The target was a DUF7344 domain-containing protein from Halopelagius.

Target sequence: MSNSIPHSQLDSLAETDDVSRNDLFEALTESRRRTVLATIATAGTPIELRSLARAVAREETDVTDADVPEEAFERVSVSLYHTHLPKLANLGLIEFDARERVVESAADGVDSLCL

Starting nanobody, numbered sequentially along the chain: QVQLVESGGGLVQAGGSLRLSCTASGYIDSIFSMAWYRQAPGKERELVAAISGRGVTDYADSVKGRFTISRDNTKNTVSLQMDSLKPEDTAVYYCNAVVFVVGSDPLDEFWGQGTQVTVSS

Predicted structure:
């Protein structure tokens, strides 16, 4: 995917209140967060942490879900739980229920992102 | 229910080392992860390092190569070896445990009270 994000996509997300354009740029520079949002856009919410972790691990290892190495899946799971999902939630892009390990919802405009 | 007891903080000169330790006690069915977070004055709490129940690790970029998280599976103890300390590492360090108390769902999250790490120039 390209190194840049179209201006119109940033404007659409910024309309969700309290999310600055600079914060969106920072959040989306990380490939794992981009893959998470793309997966949500395709699969919808609610979506489980394990599904997001499998998608990220598959993208990083370029394999099918059945072949995702266990270590890659687990490393991504820990990283999403502690770092990336909380970051996206703090920006108002998703609602993450850490106890149930589920992304319950995503902000309007996430489903129109071209990542 | 679950209690986390931290130790190992203190004052150290830049370039020095410290080792933090944290033991989880109480009823734990299994561990999803244990982790260390830190909070410097005026800043939000941030992840330093995490380790899964199977020993897979994840680190903040700012500490990679300098800090090492490890677990003792027999004691539910997590340690953070902190080498090449910098003044920027000065913070209160918190132990975190994310566990299954009853079966596989839901997760419960527990925090220690924090231990001060101060790195002087």
């Amino acid at each position: 995917m390209s190194n840049s994000i179209p201006h119109s996509q940033l404007d659409s997300l910024a309309e969700t209140d309290d999310v600055s354009r600079n914060d969106l740029f920072e959040a989306l520079t990380e490939s794992r967060r981009r893959t998470v949002l793309a997966t949500i856009a395709t699969a919808g919410t609610p979506i489980e942490l394990r599904s997001l972790a499998r998608a990220v691990a598959r993208e990083e290892t370029d394999v099918t879900d059945a072949d995702v190495p266990e270590e890659a899946f687990e490393r991504v799971s820990v990283s999403l739980y502690h770092t990336h999902l909380p970051k996206l939630a703090n920006l108002g892009l998703i609602e993450f229920d850490a106890r149930e390990r589920v992304v319950e919802s995503a902000a309007d405009g996430v489903d129109s992102l071209c990542l | 229910q679950v209690q986390l007891v931290e130790s190992g903080g203190g004052l150290v000169q830049a370039g020095g080392s410290l080792r933090l330790s944290c033991t989880a006690s109480g009823y734990i069915d299994s561990i999803f992860s244990m982790a260390w977070y830190r909070q410097a004055p005026g800043k939000e709490r941030e992840l330093v390092a995490a380790i899964s129940g199977r020993g897979v690790t994840d680190y903040a970029d700012s500490v990679k190569g300098r800090f090492t998280i490890s677990r003792d599976n027999t004691k539910n103890t997590v340690s953070l070896q902190m080498d090449s300390l910098k003044p920027e590492d000065t913070a209160v360090y918190y132990c975190n445990a994310v566990v299954f108390v009853v079966g596989s769902d839901p997760l419960d999250e527990f925090w220690g009270q924090g231990t001060q790490v101060t790195v002087s120039s």

All structures and outcomes reported here were predicted by computation rather than measured.

## Arg54 to Gly

With Arg54 to Gly introduced in CDR2, the predicted affinity of the binder held steady. The arginine had formed a salt bridge with target Glu70 and rested against Glu74, whereas glycine only grazed Glu74. Elsewhere, binder Phe32 gained contact with target Ser77, and binder Leu107 lost its packing against target Tyr81 and a backbone hydrogen bond to Arg99. The salt bridge appeared dispensable, but the starting sequence remained the working design.

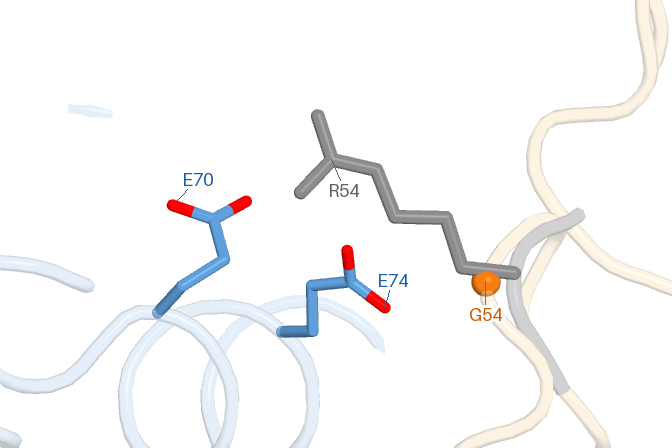
Binder Arg54 to Gly beside target Glu70 and Glu74, with the old side chain in gray, the new residue in orange and the target residues in blue. Dashes in these pictures mark polar contacts in a single prediction; the discussion ignores those that don't recur across predictions.

## Asp58 to Tyr

The Asp58 to Tyr variant behaved as an improved binder in the prediction and became the working design. Both side chains at this CDR2 position lay against Ser79 on a target helix, so the contacts alone did not explain the gain. A broad aromatic ring may have covered the helical surface better than a short carboxylate, which is costly to withdraw from water.

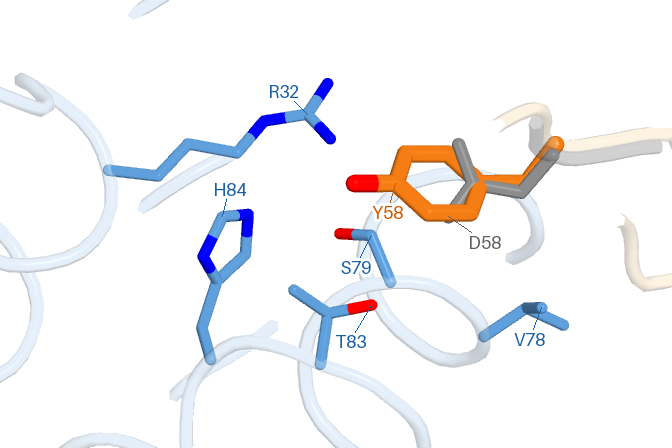
Binder Asp58 to Tyr, with target Arg32, Val78, Ser79, Thr83 and His84.

## Ser33 to Ile

Applied to the working design, Ser33 to Ile was predicted to disfavor binding strongly. This CDR1 serine had made a hydrogen bond to target His82, and with isoleucine the binder could not be placed reliably on the target. Loss of the hydroxyl and the addition of branched bulk were both plausible causes. Serine was retained.

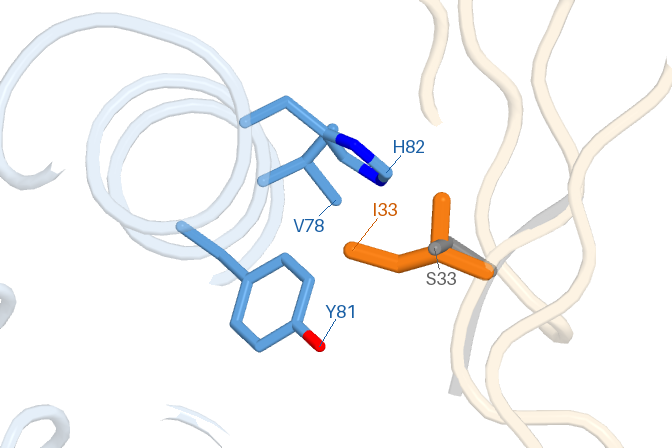
Binder Ser33 to Ile, laid onto the earlier design's pose, with target Val78, Tyr81 and His82.

## Tyr58 to Phe

When Tyr58 to Phe was tried, modelled binding dropped, and tyrosine was kept. Phenylalanine still lay against target Ser79, although binder Ala50 lost its contact with target His82. Because the two side chains differ only by a hydroxyl, that group probably contributed something beyond the ring, even though no hydrogen bond to the target was identified for it.

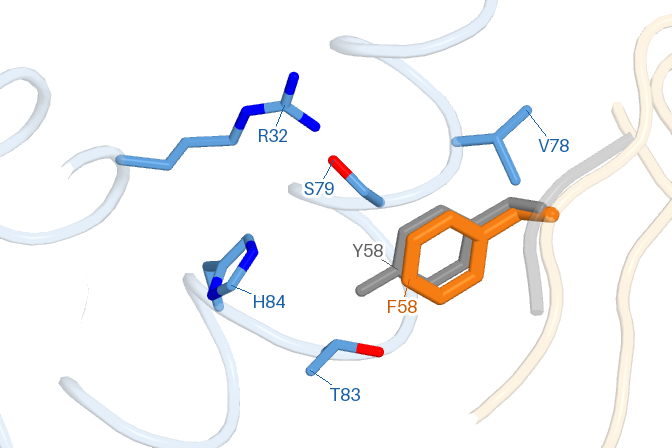
Binder Tyr58 to Phe, with target Arg32, Val78, Ser79, Thr83 and His84.

## Ser33 to Gln

For the Ser33 to Gln variant, predicted affinity fell far below that of the working design, which was left unchanged. Where serine had hydrogen-bonded to target His82, glutamine yielded no dependable binding arrangement. Glutamine can also donate and accept hydrogen bonds, so polarity alone seemed insufficient. Its longer side chain may not have fitted so close to the histidine.

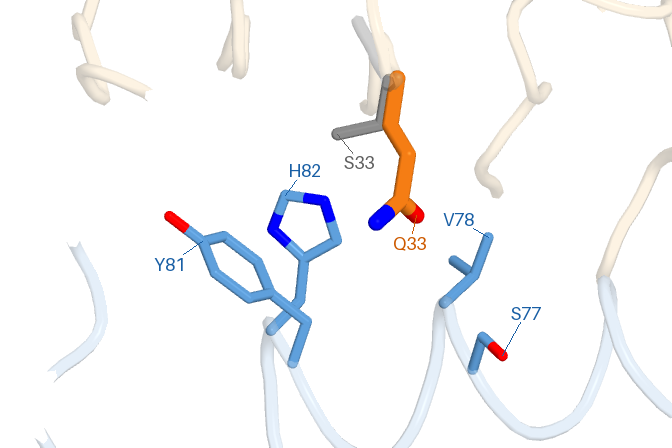
Binder Ser33 to Gln, with target Ser77, Val78, Tyr81 and His82.

## Arg54 to Ser

The binder carrying Arg54 to Ser matched the working design in computed binding and was not carried forward. In the working design, the arginine formed salt bridges with target Glu70 and Glu74 and leaned on the latter. Serine offered only a hydrogen bond to Glu74. Together with the glycine result, this suggested that the charge pairs added little net benefit, as is common where water competes for charged groups.

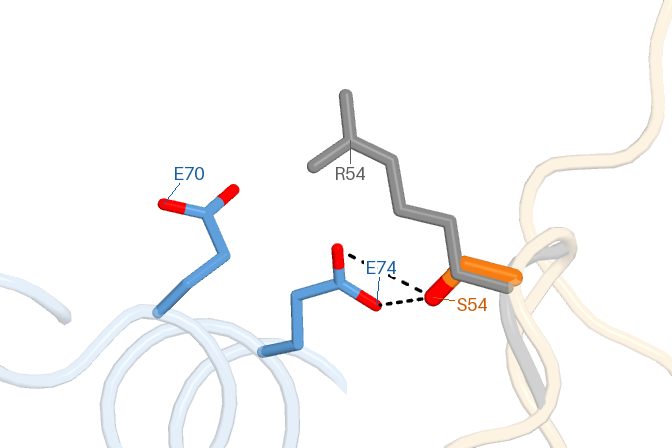
Binder Arg54 to Ser, with target Glu70 and Glu74.

## Val98 to Ile

With Val98 to Ile introduced in CDR3, predicted affinity fell sharply, and valine stayed. Both residues packed against target Tyr81, and no change in contacts accounted for the loss. Isoleucine is larger by just one methylene group, so the result may reflect a close fit against the aromatic ring that left no room for more.

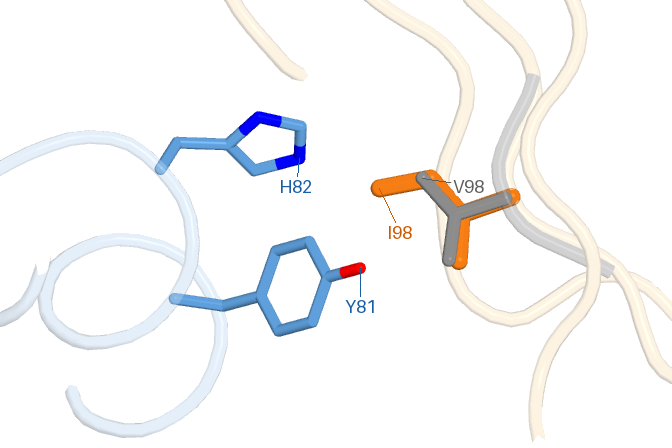
Binder Val98 to Ile, with target Tyr81 and His82.

## Asp108 to Tyr

The Asp108 to Tyr variant was modelled as equivalent to the working design and was not adopted. The CDR3 aspartate had formed a salt bridge with Arg99 in a target loop. Tyrosine packed against that arginine instead, while binder Leu107 lost a backbone hydrogen bond to it. Aromatic rings associate favorably with guanidinium groups, which may have compensated for the missing charge pair.

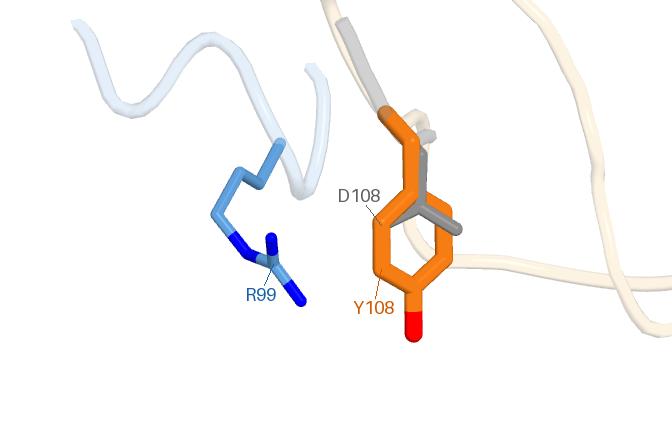
Binder Asp108 to Tyr, with target Arg99.

## Tyr58 to Ser

Applied to the working design, Tyr58 to Ser heavily disfavored predicted binding, so tyrosine was again retained. The ring had rested on target Ser79, but serine made no persistent contact with the target, and binder Leu107 lost a backbone hydrogen bond to target Arg99. A hydroxyl on a short side chain apparently could not substitute for the reach and surface of the ring.

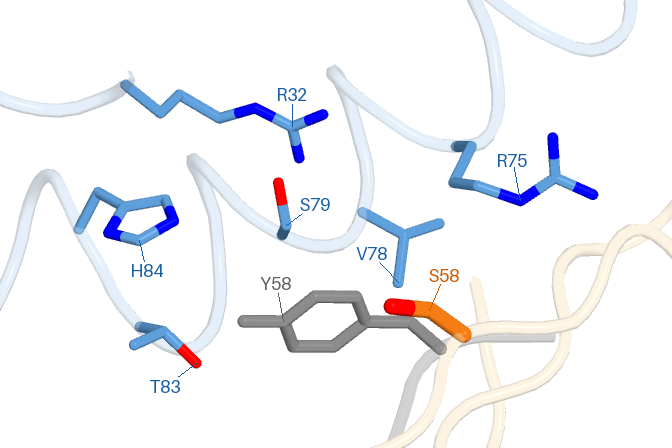
Binder Tyr58 to Ser, with target Arg32, Arg75, Val78, Ser79, Thr83 and His84.

## Asp108 to Gly

When Asp108 to Gly was tried, computed binding dropped, and the replacement was discarded. Glycine gave up the salt bridge to target Arg99 and formed no stable contact in its place. The salt bridges from binder Arg54 to target Glu70 and from binder Asp105 to target Arg101 also disappeared, as did the packing of binder Pro106 against target Arg99. Given the tolerance of tyrosine, the position seemed to need a side chain that engaged Arg99, although glycine may also have loosened CDR3.

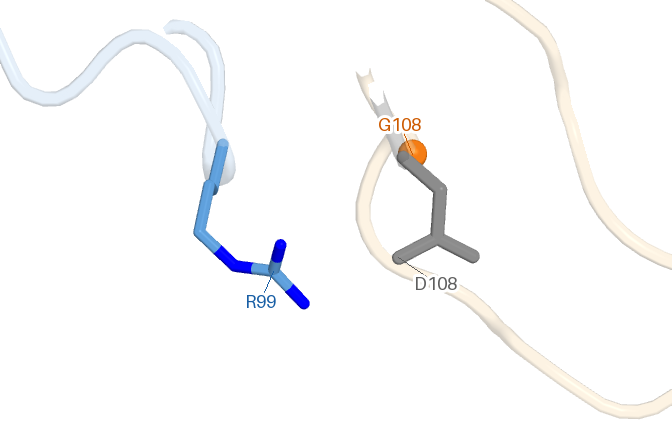
Binder Asp108 to Gly, with target Arg99.

## Ser33 to Ala

For the Ser33 to Ala variant, expected affinity fell steeply relative to the working design, and serine was kept. The hydrogen bond to target His82 gave way to a marginal contact, and binder Leu107 lost a backbone hydrogen bond to target Arg99. Alanine removes the hydroxyl without adding bulk, so crowding was an unlikely cause. Read alongside isoleucine and glutamine, it pointed to a need for a short hydrogen-bonding side chain.

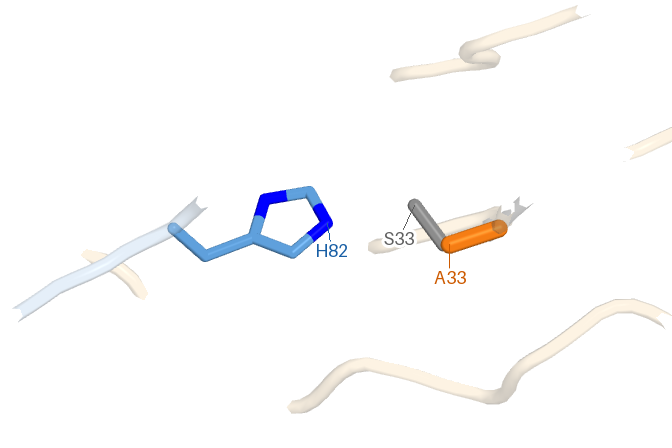
Binder Ser33 to Ala, with target His82.

## Ala35 to Asn

The binder carrying Ala35 to Asn in CDR1 was predicted to bind about as well as the working design, which kept its alanine. That alanine had only brushed target His82, whereas asparagine packed against it and formed a hydrogen bond. Binder Phe32 and Tyr58 gained contact with target Leu49 and Val78, respectively, while binder Ala50 lost contact with His82. The cost of burying a polar amide may have cancelled the value of the new interactions.

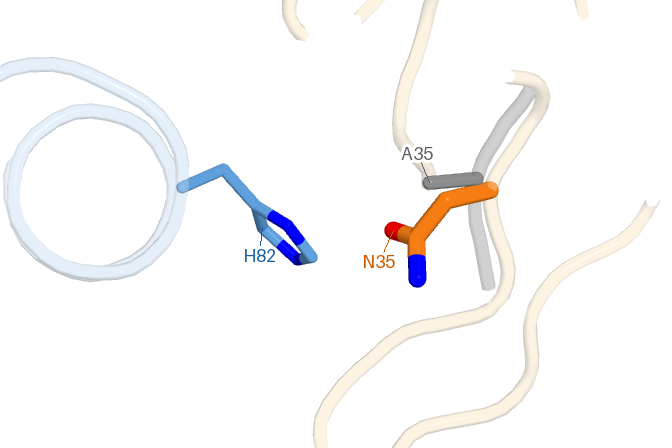
Binder Ala35 to Asn, with target His82.

## Ala35 to Val

With Ala35 to Val introduced, modelled affinity fell, and the variant was set aside. Valine packed against target His82, which alanine had scarcely reached, but binder Tyr37 and Ala50 both lost their packing against that histidine. Branching close to the backbone may have disturbed these neighbors more than asparagine did, since asparagine had spared the Tyr37 contact.

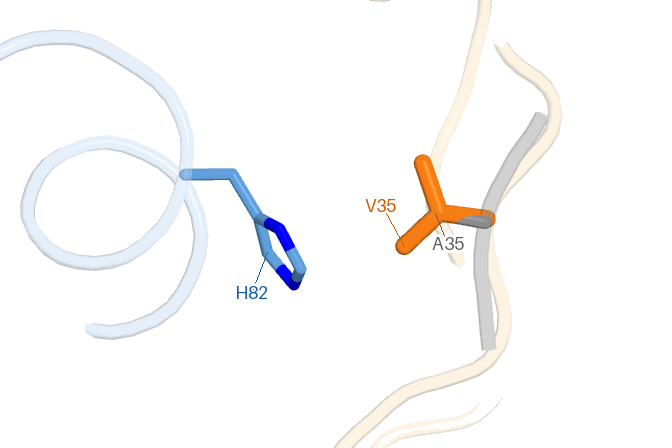
Binder Ala35 to Val, with target His82.

## Pro106 to Leu

The Pro106 to Leu variant was predicted to be an improved binder and became the working design, with Tyr58 retained. The CDR3 proline had lain against target Arg99, and leucine extended this contact to Glu100. Binder Asp105 meanwhile exchanged its salt bridge with target Arg101 for a backbone hydrogen bond. The longer side chain probably covered more of the target loop, and release from the proline ring may also have let the backbone settle more favorably.

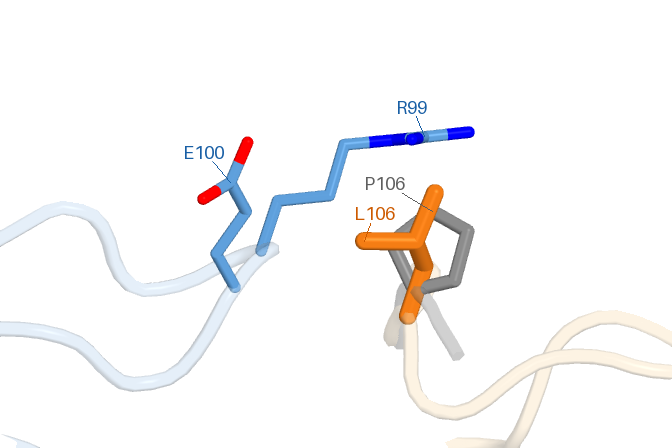
Binder Pro106 to Leu, with target Arg99 and Glu100.

## Leu107 to Arg

Applied to the new working design, Leu107 to Arg strongly disfavored computed binding and was rejected. This CDR3 leucine had packed against target Tyr81 and Arg101 while sharing a main-chain hydrogen bond with Arg99. Arginine kept only a glancing contact with Arg99. Binder Asp105 also lost its backbone hydrogen bond to target Arg101, and binder Leu106 its packing against target Arg99. Placing a positive charge near two target arginines, where a hydrophobic side chain had fitted, probably unseated this stretch of the loop.

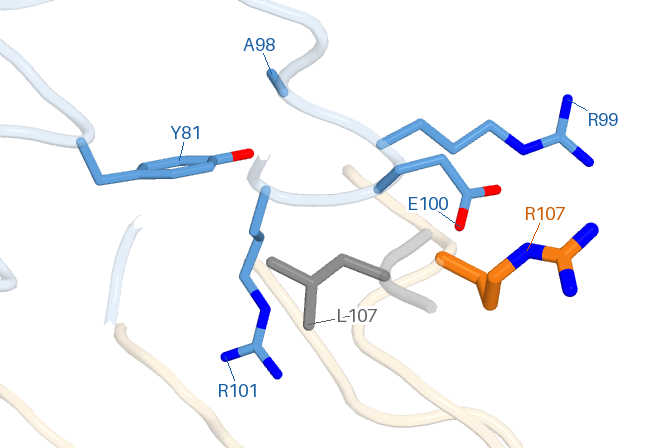
Binder Leu107 to Arg, with target Tyr81, Ala98, Arg99, Glu100 and Arg101.

## Val99 to Leu

When Val99 to Leu was tried in CDR3, predicted binding held steady, and valine was kept. Neither side chain made lasting contact with the target, which was consistent with the neutral result. Binder Glu109 gained a hydrogen bond to target Tyr81, without evident benefit.

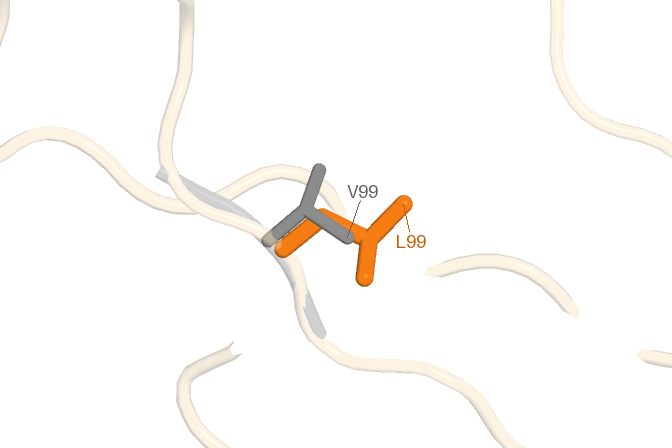
Binder Val99 to Leu, with no target residue close enough to be drawn.

## The final design and the preferences of the target

The best design combined Asp58 to Tyr with Pro106 to Leu. It was predicted to bind far better than the starting nanobody, and its interface was modelled with confidence.

Final sequence: QVQLVESGGGLVQAGGSLRLSCTASGYIDSIFSMAWYRQAPGKERELVAAISGRGVTYYADSVKGRFTISRDNTKNTVSLQMDSLKPEDTAVYYCNAVVFVVGSDLLDEFWGQGTQVTVSS

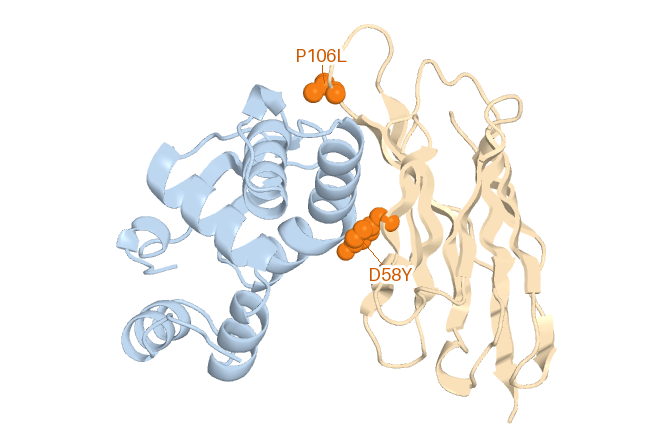
The final complex, with the target in pale blue, the binder in pale orange and the side chains introduced by Asp58 to Tyr and Pro106 to Leu as orange spheres.

The predictions favored a close fit around target Tyr81 and His82. Binder position 33 was best served by the short hydroxyl side chain of serine, with alanine, isoleucine and glutamine all heavily penalized. Position 98 favored valine over the slightly larger isoleucine, and position 35 accepted alanine or asparagine but suffered with valine. Binder Phe32 also lay against Tyr81, and the framework residues Tyr37 and Leu47 against His82, although these were never varied.

Along the adjoining helical surface, the predictions favored tyrosine at binder position 58, which in the final design covered target Arg75, Val78 and Ser79. Both ring and hydroxyl appeared useful, since phenylalanine and aspartate fared worse and serine much worse. By contrast, binder position 54 did not need a positive charge, despite facing target Glu70 and Glu74.

At the target segment from Arg99 to Arg101, the predictions favored leucines at binder positions 106 and 107, together with a side chain at 108 able to engage Arg99 through negative charge or aromatic packing. The replacements to avoid in this region were arginine at 107 and glycine at 108, each of which also cost neighboring CDR3 residues some of their modelled contacts.